Researcher: The target is the molybdopterin synthase sulfur carrier subunit from Gammaproteobacteria: MITVLFFAQTRELVGTDQVQVESRFTTVDALREHLAAQEGKWSLALEAGKLLAAVNQAIVPLDTKLNDGDEVAFFPPVTGG

The starting antibody Fv, numbered sequentially along its heavy (HC) and light (LC) chains, is: VH: QVQLQESGPGLVKPSETLSLTCTVSGFSISFEYWQWVRQAPGKGLEWLGVILVPAGPHYNTPFTSRLTISVDTSKNQFSLKLSSVTAADTAVYYCARSTFDGIAHWGQGTLVTVSS VL: EIVLTQSPDFQSVTPKEKVTITCRASQSVGSSLHWYQQKPDQSPKLLIKHASTLESGIPSRFSGSGSGTDFTLTINSLEAEDAATYYCQQGYHLPVTFGQGTKLEIK

Co-folded model of the target and the binder:
């Protein structure tokens, strides 16, 4: 299982602070695409060009590999631009 | 309602470390960007830096060697430490909640004077 | 660093008049420009966000316009309580920067 956490505007848009997902995604970006496919504001919240990610409290590129038990955080950049 | 309150010594000697704490109530500190802004007497606003728990801090360039911003999630507080202070660091210090919609939530500010 | 230049630095104004304050950015900030009011011994108060969106609880006599590099704050019928210093702020690039301020006084 992967724990996914949401912060700042990303958290407000998706309406929850965390979800649990199965450990079947090769990369952070694959996980992001899966979550972004949900209805509502998920695709807006998780748009790749406006999103940062951390794995186990270290900021990483979206092509970073995931392992079972990882904690993934998604959040917007500090700037509005 | 989110409320922010600065606390710490109002007087700091030159070359020492200025240390302030912002206590947040009405909102969990873990889920948002938090920042420090200062204003020297009679002067404008100067942004110092910001922190988000999973991202760590980002500092304004002149302060990168002297400034530390950190979070204590158990106390719902974030803090500022500015080392090697001079009279130029005398200012009112504000903590603030940062959102993409501008800065709607400010602390009331605390004056810190750097003097012998 | 994006420099924000406000104009004028100071203005003495008569109640019920229209007041215009400008903010010019050294490079484009899109619509990521915000306006604040600050009275003596108080923290700044957000008036306008994203160039033109009025913050909740702010009187409708305040409005903002502009995009890119040229922005305007307008007070359509000045009240005595509007005597304050006004700042623009960009959040488009780090570091966050503020204009130098515009002080309004009542004649």
């Amino acid at each position: 299982m992967i724990t996914v956490l949401f912060f700042a505007q990303t958290r407000e848009l998706v309406g929850t602070d965390q979800v649990q997902v199965e450990s079947r995604f090769t990369t952070v970006d694959a996980l992001r695409e899966h979550l972004a496919a949900q209805e509502g504001k998920w695709s807006l919240a998780l748009e790749a060009g406006k999103l940062l990610a951390a794995v186990n409290q270290a900021i990483v590129p979206l092509d970073t590999k995931l392992n079972d038990g990882d904690e993934v955080a998604f959040f917007p950049p500090v700037t509005g631009g | 309602q989110v409320q922010l309150q600065e606390s710490g010594p109002g007087l700091v000697k030159p070359s020492e470390t200025l240390s302030l704490t912002c206590t947040v109530s009405g909102f969990s500190i873990s889920f948002e960007y938090w920042q420090w802004v200062r204003q020297a007497p009679g002067k404008g606003l100067e942004w110092l830096g910001v922190i988000l728990v999973p991202a760590g801090p980002h500092y304004n360039t002149p302060f990168t060697s002297r400034l530390t911003i950190s979070v204590d999630t158990s106390k719902n507080q974030f803090s500022l430490k500015l080392s090697s202070v001079t009279a130029a660091d005398t200012a009112v210090y504000y903590c603030a909640r940062s959102t993409f919609d501008g800065i709607a939530h400010w602390g009331q500010g605390t004056l810190v004077t750097v003097s012998s | 660093e994006i420099v924000l230049t406000q104009s004028p630095d100071f203005q003495s104004v008569t109640p019920k008049e229209k007041v215009t304050i400008t903010c010019r950015a050294s490079q484009s900030v899109g619509s990521s420009l915000h306006w604040y009011q600050q009275k003596p011994d108080q923290s700044p108060k957000l008036l306008i966000k994203h160039a033109s969106t009025l913050e909740s609880g702010i009187p409708s006599r305040f409005s903002g316009s502009g995009s890119g590099t040229d922005f305007t704050l307008t007070i359509n019928s000045l009240e005595a309580e509007d005597a304050a210093t006004y700042y623009c702020q960009q959040g488009y690039h780090l570091p966050v920067t503020f204009g130098q301020g515009t002080k309004l006084e009542i004649k």

Modeller: All structures and binding outcomes here are computed predictions, not measurements.

Researcher: The first candidate is HC S30R. The serine only grazes target Phe7. What does arginine do?

Modeller: It is expected to help greatly, and this candidate becomes the parent. Arg30 forms a salt bridge with target Glu71, so its reach and positive charge probably suit this spot.

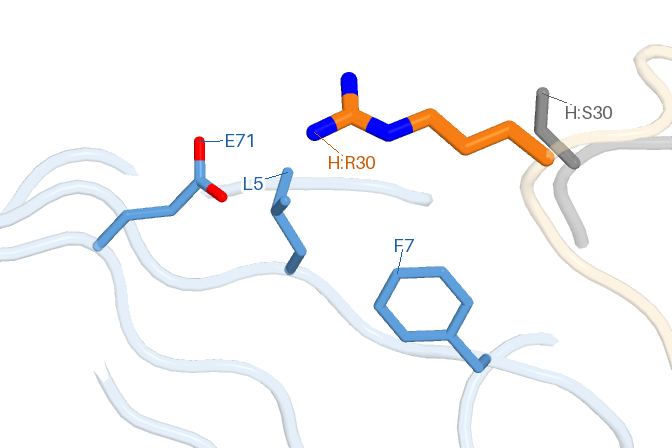
HC S30R with target Leu5, Phe7 and Glu71, showing the old side chain in gray, the new in orange and target residues in blue. Here and below, any dashes link polar atoms that lie close in one sampled model; the description keeps to bonds found in a majority of the models.

Researcher: HC Phe31 rests against target Phe7, Arg11 and Asp17, with a backbone hydrogen bond to Ala8. What about F31H?

Modeller: That swap is expected to hurt. Histidine keeps those contacts and adds a hydrogen bond to the backbone of target Phe6, but a smaller, more polar ring may fit the patch less well.

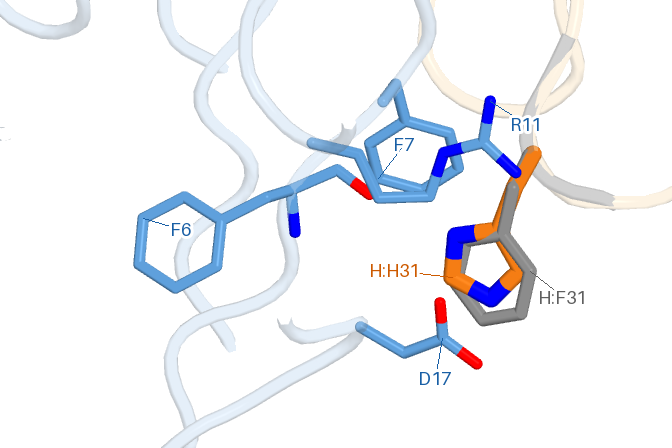
HC F31H with target Phe6, Phe7, Arg11 and Asp17.

Researcher: And HC F31L, replacing the same ring with an aliphatic group?

Modeller: This too is expected to hurt. Leucine holds on to target Ala8 and Arg11 but loses Phe7 and Asp17, suggesting that hydrophobicity cannot replace a broad, flat ring.

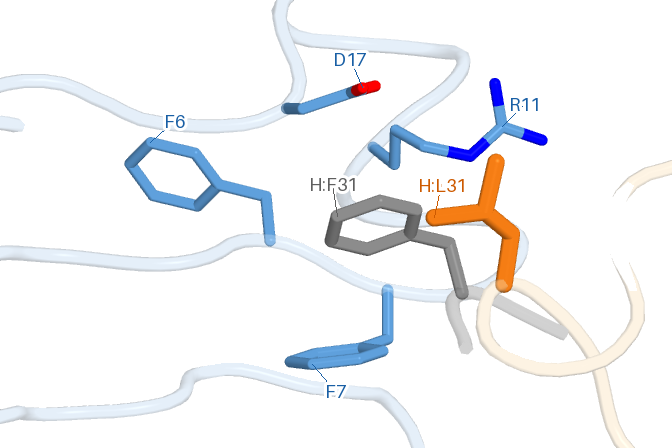
HC F31L with target Phe6, Phe7, Arg11 and Asp17.

Researcher: How does HC R30I fare, at the arginine paired with target Glu71?

Modeller: We expect it to hurt badly. Isoleucine merely brushes target Phe7, and probably lacks the length and charge to engage Glu71.

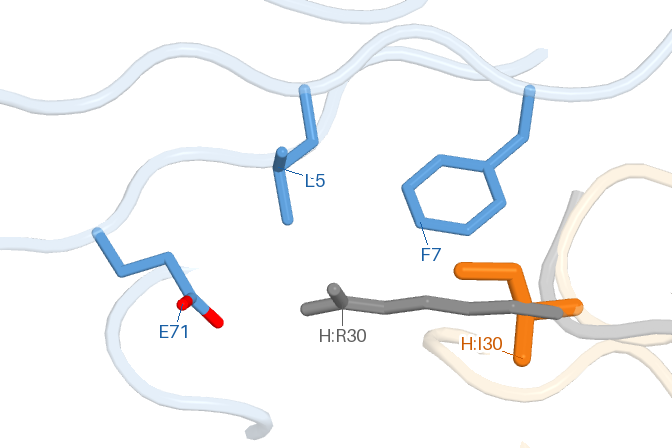
HC R30I near target Leu5, Phe7 and Glu71.

Researcher: Next is HC F27E/Y33M. Phe27 skims target Arg11, while Tyr33 lies against target Ala8, Pro77 and Val78 and hydrogen-bonds to the backbone of Pro76 and Val78.

Modeller: Together they are expected to hurt severely. Glu27 has no stable contact, and Met33 only grazes target Ala8 and Val78. The binder shifts, and HC Arg97 loses its salt bridge to target Glu12. Losing the tyrosine is a plausible cause, though the swaps cannot be separated here.

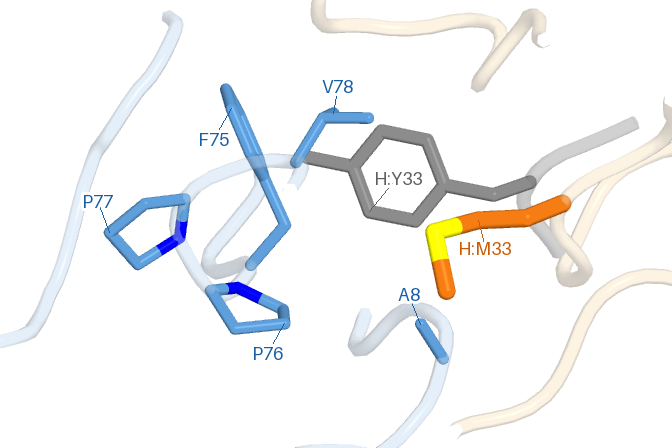
HC Y33M with target Ala8, Phe75, Pro76, Pro77 and Val78.

Researcher: What about HC F31S/LC S32G? That changes the ring on target Phe7, Arg11 and Asp17, and a serine lightly touching target Gly80.

Modeller: The pair is expected to hurt greatly. No reliable binding arrangement emerges, so the new contacts are unknown. Lost ring packing may contribute.

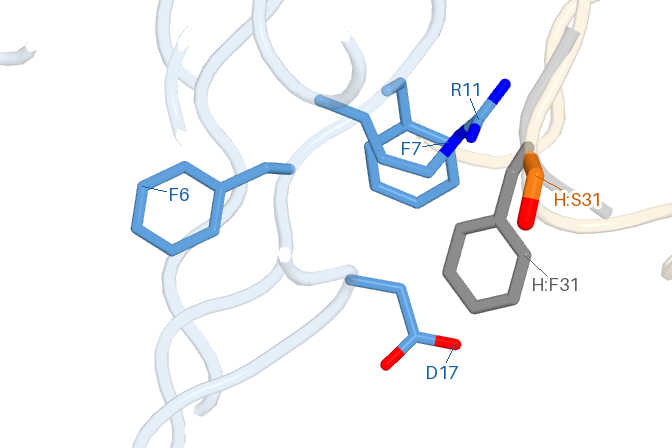
HC F31S with target Phe6, Phe7, Arg11 and Asp17.

Researcher: Take HC R30T/LC G91P. Arg30 pairs with target Glu71, and Gly91 shares a backbone hydrogen bond with target Gly80.

Modeller: This combination is expected to hurt. Both interactions disappear, leaving Thr30 just brushing target Phe7 and Pro91 skimming target Thr79. The missing arginine, proline's backbone constraint, or both could be responsible.

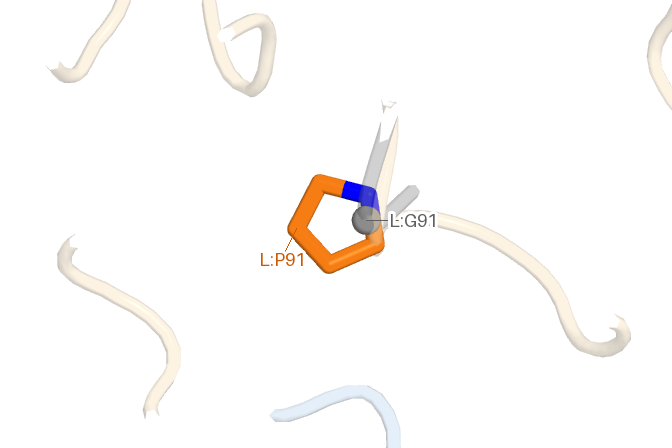
LC G91P, with no target residue close enough to be drawn.

Researcher: And LC S32Y/G91T? Ser32 skims target Gly80, the residue to which Gly91 hydrogen-bonds.

Modeller: These swaps are expected to help, and both join the parent. Tyr32 packs against target Gly80, and Thr91 keeps the backbone bond. LC Tyr92 gains contact with target Gly80, LC His93 with target Gly81, and HC Phe100 with target Val78. The pair seems to enclose the target's tail more snugly, where glycines leave backbone exposed for a ring to cover.

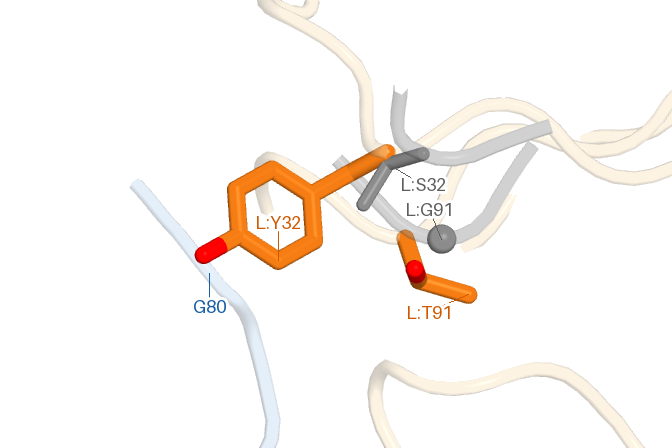
LC S32Y/G91T with target Gly80.

Researcher: In this parent, HC Arg30 only lightly touches target Leu5, Phe7 and Glu71. What does R30I do now?

Modeller: It is again expected to hurt badly, with isoleucine grazing target Phe7. This parent shows no salt bridge there to lose, so the contacts do not explain the size of the effect. Longer-range electrostatic attraction may matter.

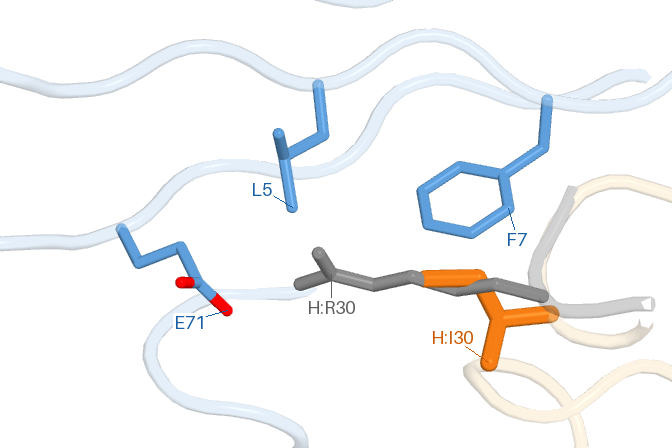
HC R30I near target Leu5, Phe7 and Glu71.

Researcher: HC Y33V changes the tyrosine that meets target Ala8 and the stretch from Pro76 to Val78. What follows?

Modeller: By itself, it is expected to hurt severely, and the binder can no longer be placed with confidence. Valine lacks both the ring and the hydroxyl, which probably anchor the base of the target's tail.

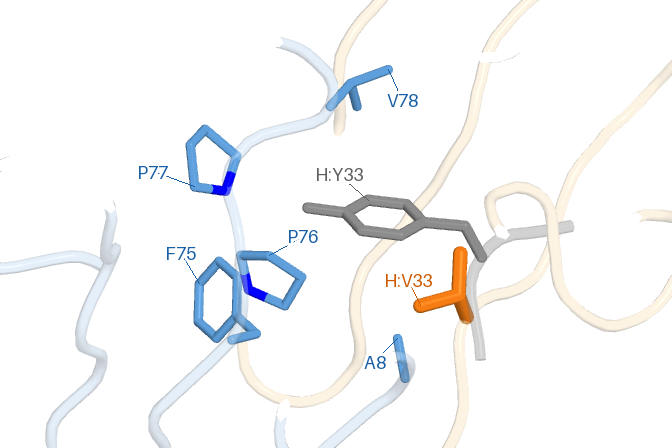
HC Y33V with target Ala8, Phe75, Pro76, Pro77 and Val78.

Researcher: HC Leu52 sits against target Phe7 and Phe75. How about L52I?

Modeller: Expect it to hurt. Isoleucine meets both rings, and HC Glu32 gains contact with target Ala8, so the contacts give no clear reason. Branching nearer the backbone may fit less comfortably.

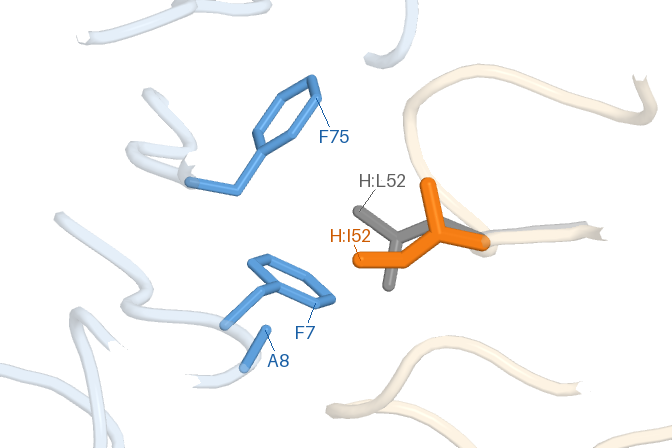
HC L52I with target Phe7, Ala8 and Phe75.

Researcher: LC Thr91 hydrogen-bonds to target Gly80, backbone to backbone. What happens with T91A?

Modeller: Little difference is expected, and the parent keeps threonine. Alanine makes the same bond, which probably explains why either side chain will do.

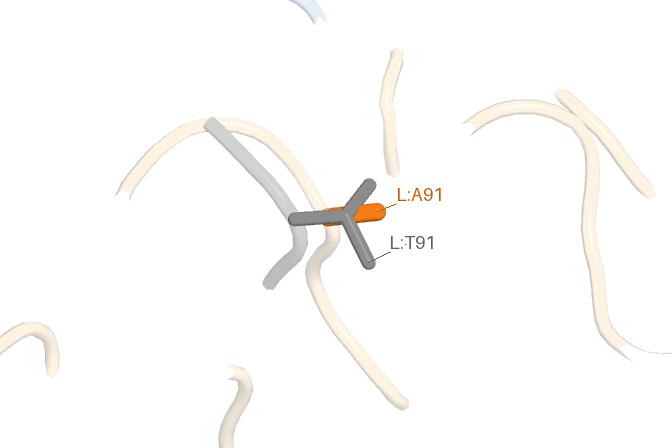
LC T91A, with no target residue close enough to be drawn.

Researcher: And HC L52V, at the leucine resting on target Phe7 and Phe75?

Modeller: Valine is expected to hurt a great deal. It retains target Phe7 but not Phe75, probably because it is too short. Elsewhere, contacts with target Gln9, Pro77 and Gly81 are lost, and new ones with Ala8 and Ile59 apparently do not compensate.

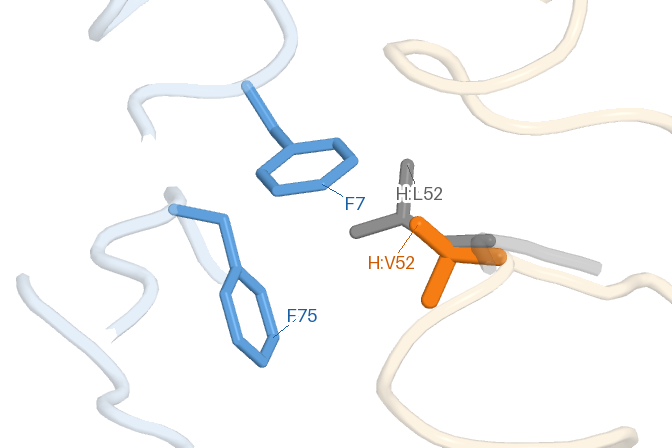
HC L52V with target Phe7 and Phe75.

Researcher: What does HC F31S do alone, at the ring covering target Phe7, Arg11 and Asp17?

Modeller: It is expected to hurt greatly. Serine keeps the backbone bond to target Ala8 and both touches and hydrogen-bonds to Arg11, but gives up Phe7 and Asp17. LC Tyr92 also loses a hydrogen bond to target Thr79. As with histidine, an added polar bond seems a poor trade for phenylalanine's packing.

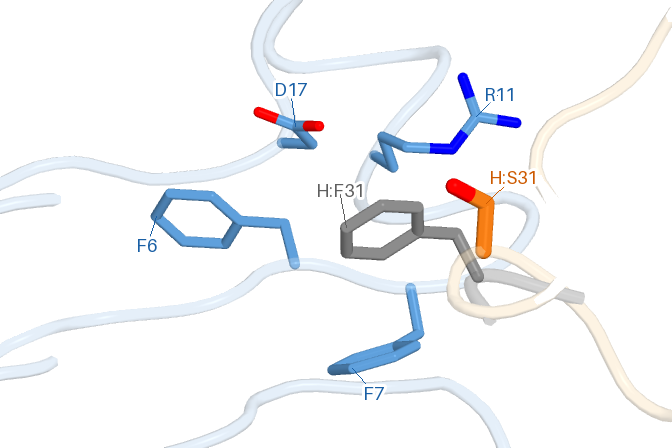
HC F31S with target Phe6, Phe7, Arg11 and Asp17.

Researcher: HC Phe100 lies against target Gln9, Val78, Thr79 and Gly80. How does F100V fare?

Modeller: This swap is expected to help, and it is carried into the parent. Valine keeps only target Thr79, so the contacts do not account for the gain. Perhaps a smaller side chain crowds the tail less.

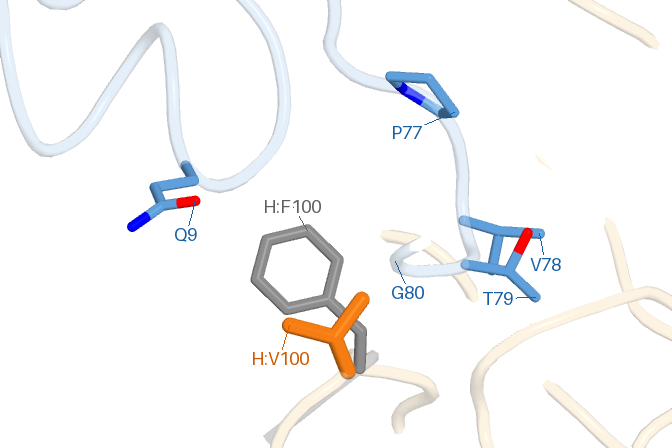
HC F100V with target Gln9, Pro77, Val78, Thr79 and Gly80.

Researcher: Consider HC P54W/V100S. Pro54 sits on target Phe7, Ala73 and Phe75, and Val100 on target Thr79.

Modeller: In combination, they are expected to hurt. Trp54 spreads onto target Leu5, Ala54, Asn56, Gln57 and Glu71, keeping Phe7 and Ala73 but leaving Phe75. Ser100 retains target Thr79 and adds a backbone hydrogen bond to Val78. Losing Phe75 or valine's hydrophobic surface may outweigh the additions, but neither swap is isolated.

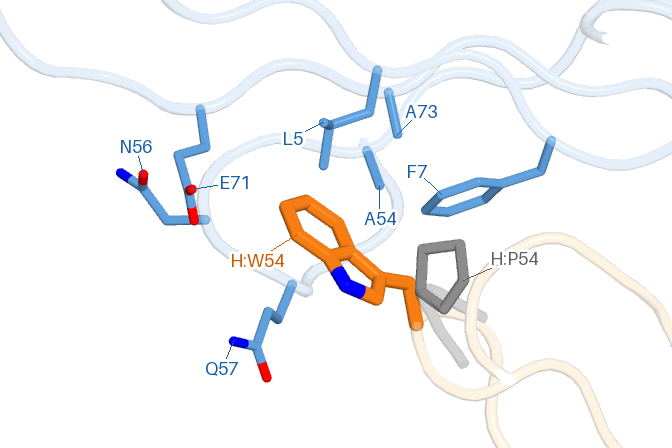
HC P54W with target Leu5, Phe7, Ala54, Asn56, Gln57, Glu71 and Ala73.

Researcher: What about HC L52Y/LC Y92R? Leu52 touches target Phe7 and Phe75. Tyr92 covers target Gly80 and Gly81, and its backbone hydrogen-bonds to Thr79 and Gly81.

Modeller: We expect the pair to hurt severely. The binder's placement is too uncertain to read contacts from. Tyrosine may crowd the target's rings, or arginine may cover its tail poorly.

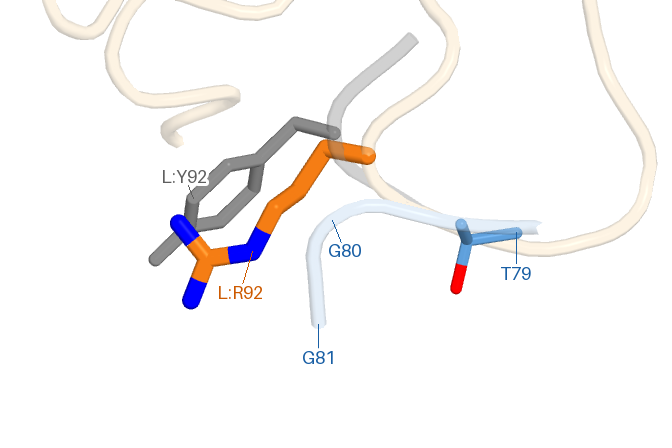
LC Y92R with target Thr79, Gly80 and Gly81.

Researcher: And HC P54Y, replacing the proline on target Phe7, Ala73 and Phe75?

Modeller: Tyrosine is expected to hurt badly. It keeps target Phe7 and Ala73, reaches Ala54 and Gln57, and hydrogen-bonds to Glu71. Like tryptophan, though, it leaves Phe75. Proline's compact ring may fit that surface better and help hold the loop's shape.

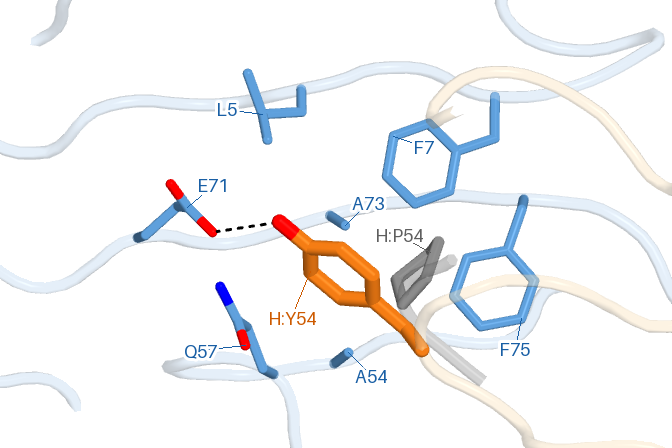
HC P54Y with target Leu5, Phe7, Ala54, Gln57, Glu71, Ala73 and Phe75.

Researcher: Which candidate ranks highest overall?

Modeller: The one carrying HC S30R/F100V and LC S32Y/G91T, predicted to bind far better than the start, with a confidently modelled interface: VH: QVQLQESGPGLVKPSETLSLTCTVSGFSIRFEYWQWVRQAPGKGLEWLGVILVPAGPHYNTPFTSRLTISVDTSKNQFSLKLSSVTAADTAVYYCARSTVDGIAHWGQGTLVTVSS VL: EIVLTQSPDFQSVTPKEKVTITCRASQSVGSYLHWYQQKPDQSPKLLIKHASTLESGIPSRFSGSGSGTDFTLTINSLEAEDAATYYCQQTYHLPVTFGQGTKLEIK

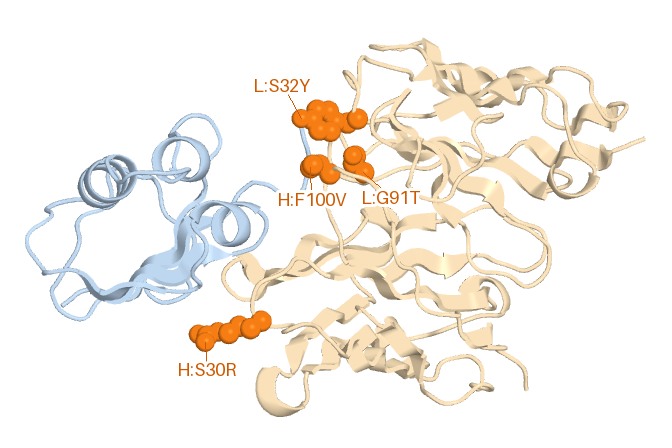
The whole final complex, with the target pale blue, the binder pale orange and side chains that differ from the start as orange spheres.

Researcher: So what does this target want from a binder?

Modeller: The predictions favor close packing around target Phe7 and Phe75, together with a hold on the tail from Pro76 to Gly81. On the heavy chain, that means phenylalanine's broad ring at 31, tyrosine's ring and hydroxyl at 33, leucine's reach and shape at 52, and compact proline at 54. Arginine is strongly favored at HC 30, near target Glu71, although its salt bridge does not appear in every model. Valine is preferred to phenylalanine at HC 100.

On the light chain, the favored design covers the tail's glycines with Tyr32, Tyr92 and His93, though none of these is assessed alone. At LC 91, threonine and alanine both preserve the backbone bond to target Gly80.

The predictions argue against shrinking HC 31 or 33, isoleucine or valine at HC 52, large aromatics at HC 54, removing HC Arg30, and possibly proline at LC 91. Extra contacts or hydrogen bonds alone do not ensure better predicted binding.